Student: One phenylalanine on this target sits amid basic residues, and the starting binder meets it with a whole group of phenylalanines. The target is an MmcQ/YjbR family DNA-binding protein from Pandoraea, and the binder is an 81-residue minibinder.
Target sequence: MPSTIRNSLVWVFDAFEHDESYLRKRMFGAEAAYVNGRQCLAVIDRDAPWDGLLVCTSHEHHASLMAEMPVLRPHPVLGKWLYMPQSEDTFEAVASRLTALVLAGDPRIGIEPKPRKPRKAANERVRRG
Starting binder: QLLISEEEWERMKRIFAEIFLEYFADEDFTIDEFEEILYERYGISEREFDEVERRFEEEFGGSFFEFLAEFKAEKEAEAAQ

Folding the sequences together gives this model.
Amino acid sequence: MPSTIRNSLVWVFDAFEHDESYLRKRMFGAEAAYVNGRQCLAVIDRDAPWDGLLVCTSHEHHASLMAEMPVLRPHPVLGKWLYMPQSEDTFEAVASRLTALVLAGDPRIGIEPKPRKPRKAANERVRRG
Amino acid sequence: QLLISEEEWERMKRIFAEIFLEYFADEDFTIDEFEEILYERYGISEREFDEVERRFEEEFGGSFFEFLAEFKAEKEAEAAQ
Repeated sequence: MPSTIRNSLVWVFDAFEHDESYLRKRMFGAEAAYVNGRQCLAVIDRDAPWDGLLVCTSHEHHASLMAEMPVLRPHPVLGKWLYMPQSEDTFEAVASRLTALVLAGDPRIGIEPKPRKPRKAANERVRRG
Repeated sequence: QLLISEEEWERMKRIFAEIFLEYFADEDFTIDEFEEILYERYGISEREFDEVERRFEEEFGGSFFEFLAEFKAEKEAEAAQ
């Protein structure tokens, strides 16, 4: 497989490695994880406020998630996402809590894509990785 | 080799940023819907989408997100006038 652009935070998704529903997609240099068909978390390894972990959620869940994991804050540019910079002392512990919640099917984490309309036959390749 | 011209690149940067902020800021959507909207509304093919993504990654090393922040600030300044 050809190398992708390096992202030093992809290790967060190691918790998903044995889940058959797990896959990743690139998101402009970020890596977004899908579990059970839902886009749940993304990791970005750039300068703040992009260097860390983003939680794919909705505004209605912010208060509940932040109460449980006080390090999370609305992302300053992508306001519906919650964000934690990789420089947080508790980054690894909170990342592990988040992946455990995802695996448990926590309804506050993850957005299900709408069904995609069929397109005319195109030579599309889906990459896993 | 360029799949899109420099003029198309400049236009596409703004379209990508506008749609990304519109949906990522306030709507429940995924990168899949982002790709679909660009295809359905603007006729942007998967190859063109991949080329725009590649250019952002190559030219600035994650520059799409930096461009988003700048674009959002610009839109907020315009709305305050």
What does that phenylalanine do at the modelled interface?

Tutor: It is the target's Phe28, and binder residues Phe16, Phe34, Phe49, Phe56, Phe64 and Phe65 all pack against it. Around this greasy centre, binder acids face target bases: Glu53 and Glu57 pair with Arg26, Asp32 with Lys25, and Glu36 with Arg116 and Arg119. Structures and outcomes alike are calculated here; no experiment has checked them.

Student: The starting design is the first incumbent. One variant puts histidine in place of Glu36 on helix 2, threonine in place of Glu46 on helix 3, and histidine in place of Phe64 on helix 4. How does it fare?

Tutor: It is predicted to impair binding severely, so the incumbent stays. Glu36 loses its salt bridges to the target's Arg116 and Arg119, and His36 only packs on Arg116. His64 still touches Phe28, while position 46 had little contact to lose. The missing negative charge beside two arginines is a likely cause, though three swaps came together.

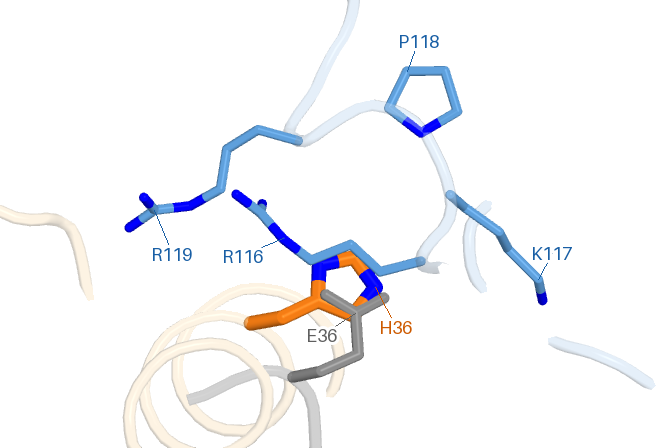
Histidine in place of Glu36, old side chain gray and new one orange, near the target's Arg116, Lys117, Pro118 and Arg119 in blue. Throughout, dashed lines are the polar contacts of just the one model drawn; a bond that most other predictions lack is treated as absent in the text.

Student: Next, isoleucine in place of Phe24 and valine in place of Asp26, both on helix 1, with phenylalanine in place of Ile31 at the start of helix 2. Does the larger side chain at 31 pay off?

Tutor: Taken together, the swaps are predicted to be harmless, with no real gain, and none is kept. Phe31 still packs on the target's Lys25 and Met27 and adds Ala30, Ala32 and Gln39. Ile24, however, gives up Leu78 and keeps Trp81. Perhaps the wider contact at 31 offsets the smaller one at 24; the variant can't separate them.

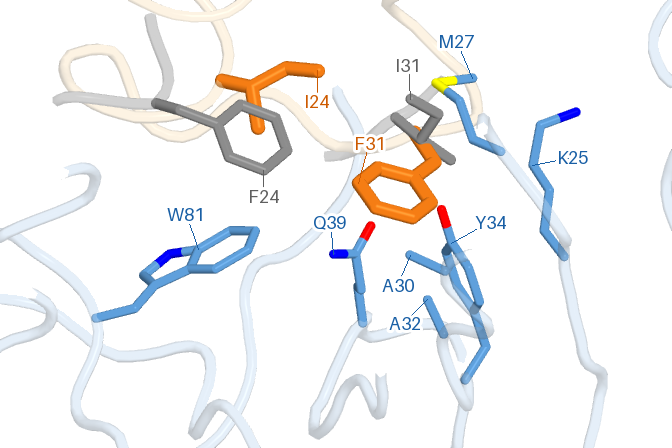
Phenylalanine in place of Ile31 and isoleucine in place of Phe24, near target residues including Met27, Ala30, Gln39 and Trp81.

Student: Against the same incumbent, asparagine replaces Ala25 on helix 1, leucine replaces Glu27 in the loop, and methionine replaces Phe34 on helix 2. Is that an improvement?

Tutor: No, this variant is predicted to impair binding, and the incumbent holds. Asn25 gains hydrogen bonds to the backbone of the target's Gly79 and Lys80. Leu27 packs on Cys56 and Ile111 but loses a backbone hydrogen bond to Lys80, and Met34 loses Phe28. The new polar contacts may not make up for the lost aromatic one.

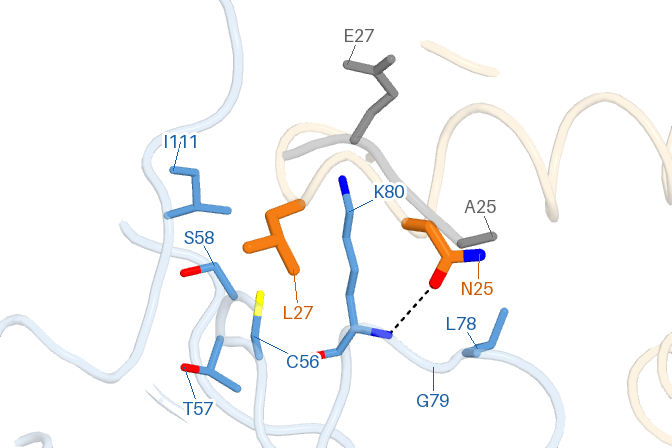
Asparagine in place of Ala25 and leucine in place of Glu27, near target residues including Cys56, Gly79, Lys80 and Ile111.

Student: What about valine in place of both Tyr39 and Glu40 on helix 2, plus leucine in place of Phe49 on helix 3?

Tutor: Binding is predicted to be strongly impaired, and nothing is carried forward. In the incumbent, Tyr39 packs on the target's Arg119 and Phe49 on Phe28, while Glu40 is only near Lys117. The model finds no placement it trusts for the variant, so its new contacts can't be read. Two aromatic rings are gone, which may matter.

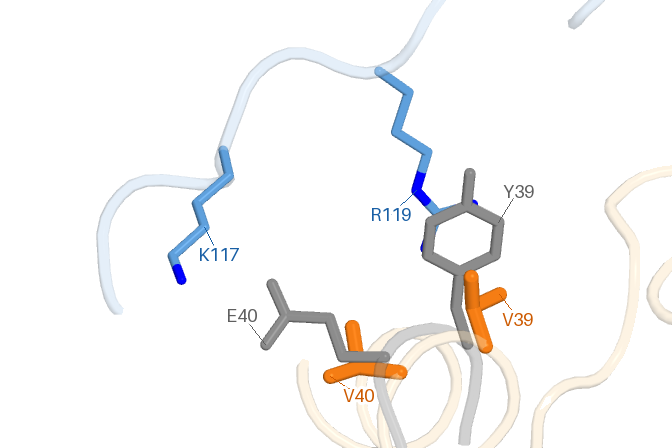
Valine in place of Tyr39 and Glu40, laid onto the earlier design's pose, near the target's Lys117 and Arg119.

Student: Then leucine in place of Phe16 on helix 1, aspartate in place of Gly62 in a loop, and glutamate in place of Phe65 on helix 4?

Tutor: That combination is predicted to be very harmful, and the incumbent is unchanged. Phe65 had packed on the target's Met27, Phe28, Ala30, Ile44 and Trp50, and Phe16 on Phe28. Again no reliable placement emerges. A charged side chain suits such a greasy patch poorly, so Glu65 is a plausible culprit, but not an isolated one.

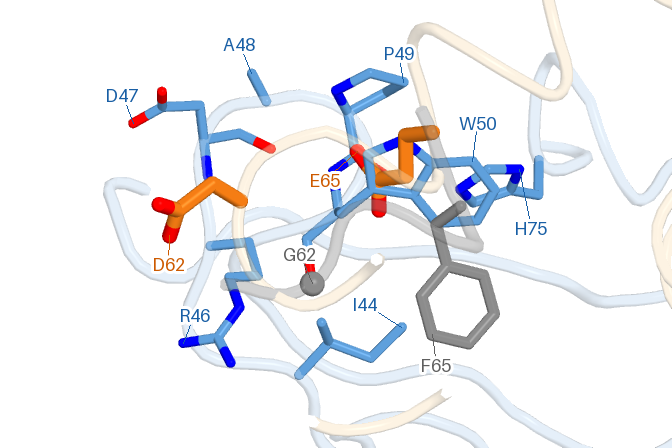
Glutamate in place of Phe65 and aspartate in place of Gly62, laid onto the earlier design's pose, near target residues including Ile44, Arg46 and Trp50.

Student: Three arginines now: in place of Phe16 on helix 1, Tyr39 on helix 2 and Glu53 on helix 3. Can this site take them?

Tutor: The prediction is a large loss of binding, so all three are dropped. Glu53 had a salt bridge to the target's Arg26 and a hydrogen bond to the backbone of Phe28; Tyr39 had packed on Arg119. Arginine would put like charge near both target arginines, a probable problem, though the variant has no dependable pose to confirm it.

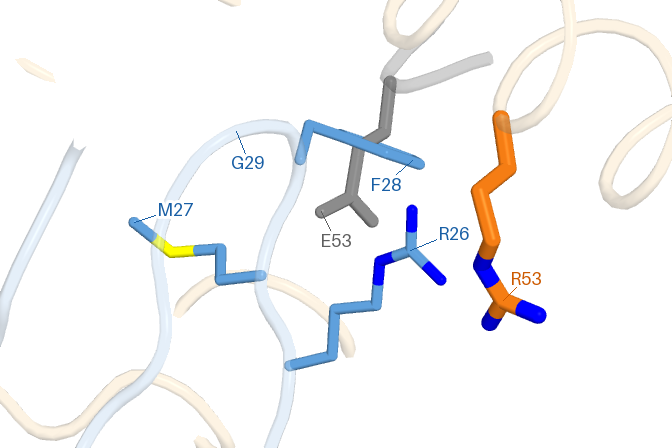
Arginine in place of Glu53, near the target's Arg26, Met27, Phe28 and Gly29.

Student: Position 53 changes again, to lysine, along with asparagine in place of Asp28 in the loop. Is lysine gentler?

Tutor: Not by this forecast: the pair is predicted to be strongly harmful, and the incumbent stays. Lys53 has no steady contact with the target, and the binder shifts in its pose. Asn28 loses a hydrogen bond to Ser58 and packs on Lys114 instead. Reversing the charge beside Arg26 is the likelier fault, but the two swaps aren't separated.

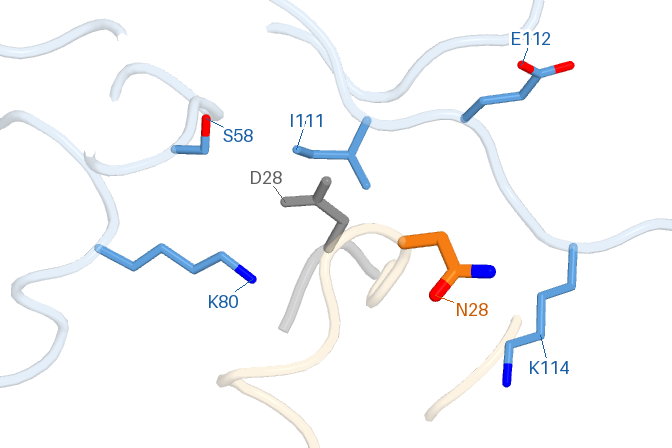
Asparagine in place of Asp28, near the target's Ser58, Lys80, Ile111, Glu112 and Lys114.

Student: Suppose tyrosine replaces Asp32 and aspartate replaces Phe34, both on helix 2, while isoleucine replaces Glu57 on helix 3.

Tutor: Predicted binding falls sharply, and the incumbent remains. Asp32 had paired with the target's Lys25 and hydrogen-bonded to Tyr34, Phe34 had packed on Phe28, and Glu57 had paired with Arg26. No trustworthy pose shows what replaces them. The set removes two acids facing bases and puts a charge where an aromatic ring met Phe28, which could account for the drop.

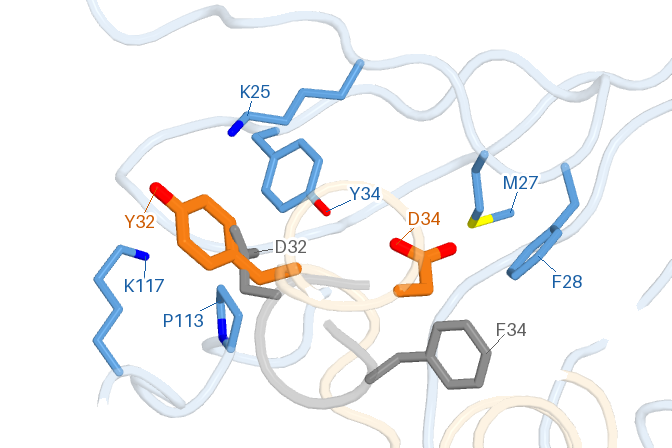
Tyrosine in place of Asp32 and aspartate in place of Phe34, near target residues including Lys25, Phe28, Tyr34 and Pro113.

Student: Here is a lone swap: glutamine in place of Arg55 on helix 3. It has no steady contact with the target, so is it free to change?

Tutor: Surprisingly, the swap is predicted to be very harmful, and Arg55 stays. Gln55 doesn't touch the target either. Neighbouring Phe56 loses its packing on the target's Phe28, but the contacts don't explain so large an effect.

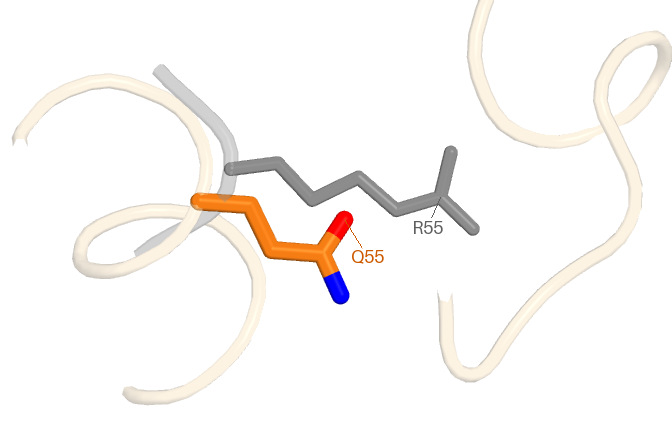
Glutamine in place of Arg55, with no target residue close enough to be drawn.

Student: Phenylalanine in place of Ile31 returns, without the helix 1 swaps, and serine replaces Ala69 on helix 4. What now?

Tutor: This variant is predicted to improve binding, and both swaps enter the new incumbent. Phe31 keeps the target's Lys25 and Met27 and adds Ala30 and Ala32; Ser69 gains a hydrogen bond to Trp50. A larger nonpolar surface at 31 probably helps, but the credit may be shared with Ser69.

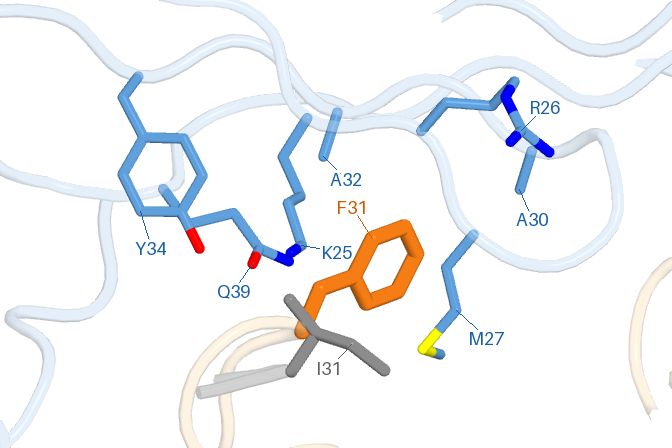
Phenylalanine in place of Ile31, near target residues including Lys25, Met27, Ala30, Ala32 and Gln39.

Student: On that incumbent, leucine replaces Phe64 and glycine replaces Phe65, side by side on helix 4. Does the helix still hold?

Tutor: The change is predicted to impair binding badly, so both phenylalanines stay. Leu64 still packs on the target's Phe28. Gly65 keeps a backbone hydrogen bond to Trp50 but loses the packing on Phe28, Ala30, Ile44 and Trp50. Glycine has no side chain to fill that space, which probably costs more than the milder change at 64.

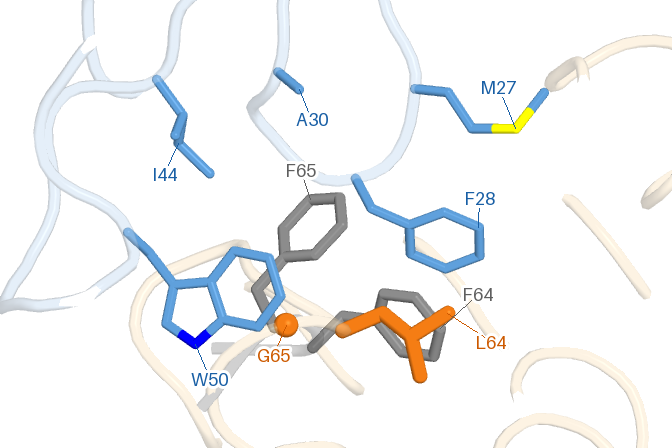
Glycine in place of Phe65 and leucine in place of Phe64, near the target's Met27, Phe28, Ala30, Ile44 and Trp50.

Student: Try leucine in place of Ala25 on helix 1, tyrosine in place of Glu35 on helix 2, and arginine in place of Glu53 on helix 3.

Tutor: A large loss is predicted, and the incumbent survives. Tyr35 packs on the target's Met27 and Phe28 but gives up salt bridges to Lys25 and Arg119. Arg53 loses the salt bridge to Arg26 and the hydrogen bond to Phe28's backbone. Two acids vanish from a basic surface, a reasonable though unisolated explanation.

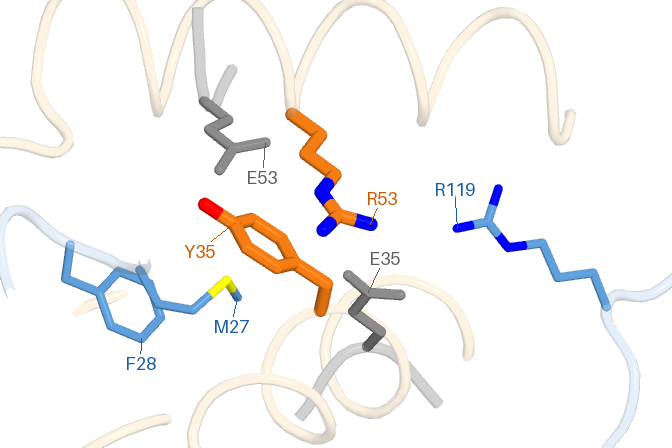
Arginine in place of Glu53 and tyrosine in place of Glu35, with the old binder laid onto the new pose, near the target's Met27, Phe28 and Arg119.

Student: Now tyrosine in place of Glu33 and valine in place of Phe34 on helix 2, with tyrosine in place of Glu66 on helix 4?

Tutor: Together they are predicted to be harmful, and none is adopted. Tyr66 keeps its hydrogen bond to the backbone of the target's Asp47 and packs on Arg46, Asp47 and Trp50. Tyr33, though, loses a hydrogen bond to Lys114's backbone, and Val34 loses firm packing on Met27. Those losses on helix 2 may outweigh the gain at 66.

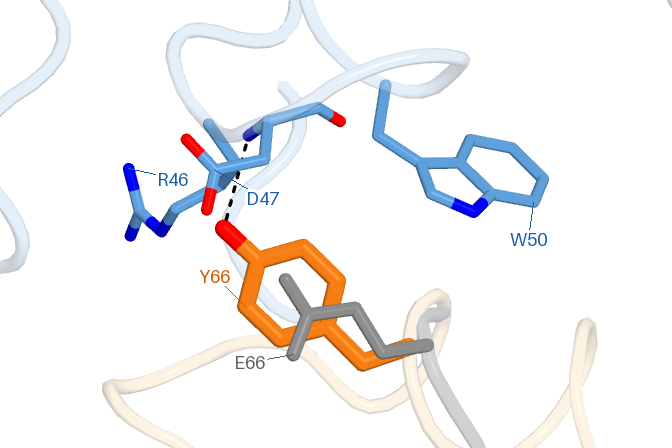
Tyrosine in place of Glu66, near the target's Arg46, Asp47 and Trp50.

Student: Position 33 alone, then: aspartate in place of Glu33. Same charge, shorter side chain. Does it matter?

Tutor: It is predicted to be helpful, and Asp33 joins the incumbent. The hydrogen bond to the backbone of the target's Lys114 survives, and packing extends from Lys114 to Pro113. The shorter acid seems to fit at least as well here, and this time the swap stands alone.

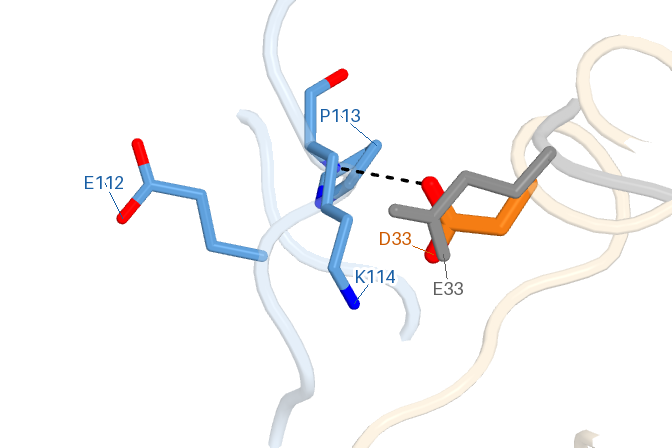
Aspartate in place of Glu33, near the target's Glu112, Pro113 and Lys114.

Student: Another single swap puts arginine in place of Asp50 on helix 3. Does reversing this charge hurt?

Tutor: It is predicted to be harmless, but with no gain the incumbent keeps Asp50. Asp50 was only marginally near the target's Arg128, and Arg50 lies close to Arg125, a like charge. With so little contact at the outset, the position probably has little to lose.

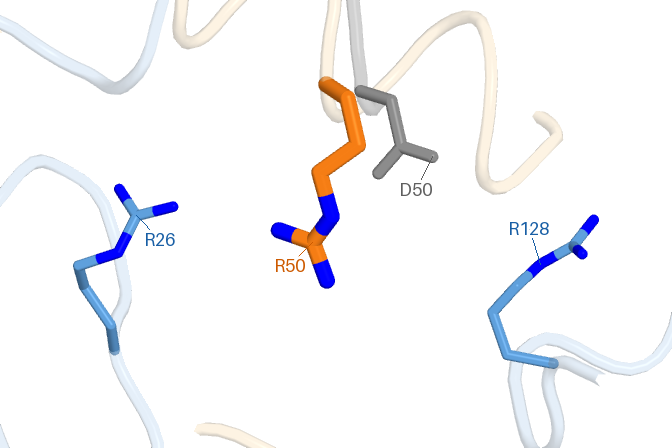
Arginine in place of Asp50, near the target's Arg26 and Arg128.

Student: Next, isoleucine in place of Asp33 and aspartate in place of Glu35 on helix 2, with glutamate in place of Gly61 in a loop. Is giving up Asp33 a mistake?

Tutor: Apparently not in this company: the variant is predicted to improve binding, and all three swaps are carried forward. Ile33 loses the hydrogen bond to the backbone of the target's Lys114 and packs on Arg116. Asp35 trades a salt bridge with Lys25 for one with Arg116, and Glu61 makes no steady contact. The contacts don't settle which swap helps.

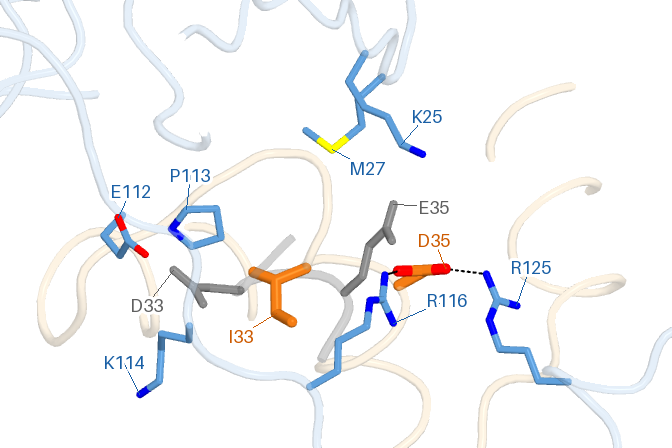
Aspartate in place of Glu35 and isoleucine in place of Asp33, near target residues including Lys25, Pro113, Lys114 and Arg116.

Student: And isoleucine in place of Glu27 in the loop, with lysine in place of Phe64 on helix 4?

Tutor: Binding is predicted to suffer greatly, and the incumbent is kept. Ile27 retains the backbone hydrogen bond to the target's Lys80 but loses the salt bridge to Lys114. Lys64 still packs on Phe28 and hydrogen-bonds to its backbone, yet the whole pose shifts. Losing an acid and adding a base on a basic surface may both count.

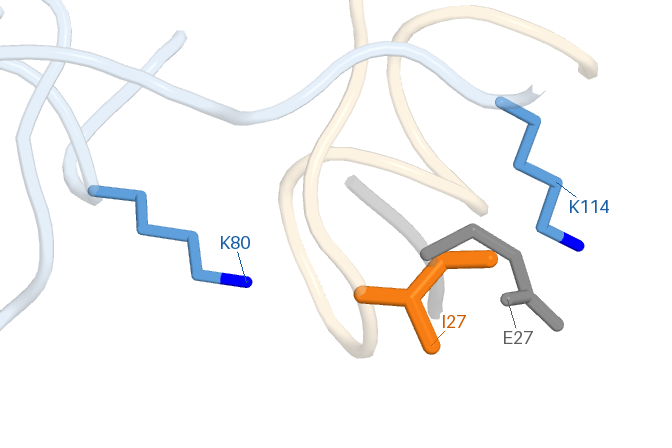
Isoleucine in place of Glu27, near the target's Lys80 and Lys114.

Student: Which design finishes as the overall best?

Tutor: The incumbent with Phe31, Ile33, Asp35, Glu61 and Ser69, predicted to bind far better than the starting design.
Final binder: QLLISEEEWERMKRIFAEIFLEYFADEDFTFDIFDEILYERYGISEREFDEVERRFEEEFEGSFFEFLSEFKAEKEAEAAQ

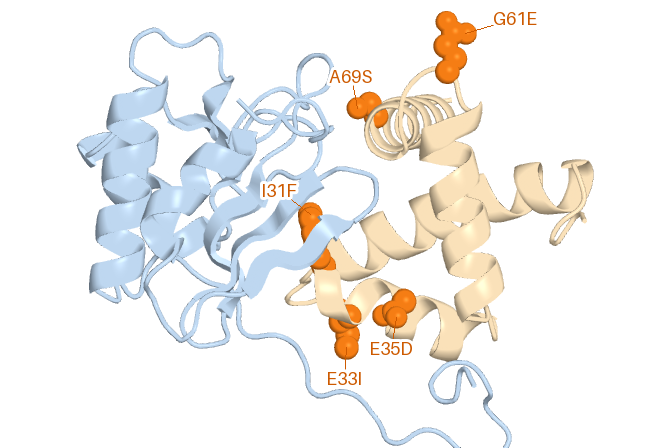
The whole final complex, target pale blue and binder pale orange, with side chains that differ from the start as orange spheres.

Student: So what does this target want from a binder?

Tutor: The predictions favor an aromatic cluster around the target's Phe28, from Phe16, Phe34, Phe49, Phe56, Phe64 and Phe65. Every variant that altered 16, 34, 49, 64 or 65 did worse, always alongside other swaps. Phe31 suits the neighbouring patch of Met27, Ala30 and Ala32: it appears in one neutral variant and one improved one.

Around that core, they favor acids facing bases: Glu36 toward Arg116 and Arg119, Glu57 toward Arg26, Glu27 toward Lys114. Glu53 belongs here too, since arginine or lysine there accompanied a large loss each time. Position 35 accepts aspartate but fared badly as tyrosine, in mixed sets. Position 33 is more flexible: aspartate helped alone, isoleucine came with a gain, and tyrosine with a loss.

Avoid charged or shrunken side chains in the aromatic cluster, and added positive charge beside Arg26. Position 50, at the edge, tolerates arginine. Keep Arg55 as well, even though its contacts don't say why.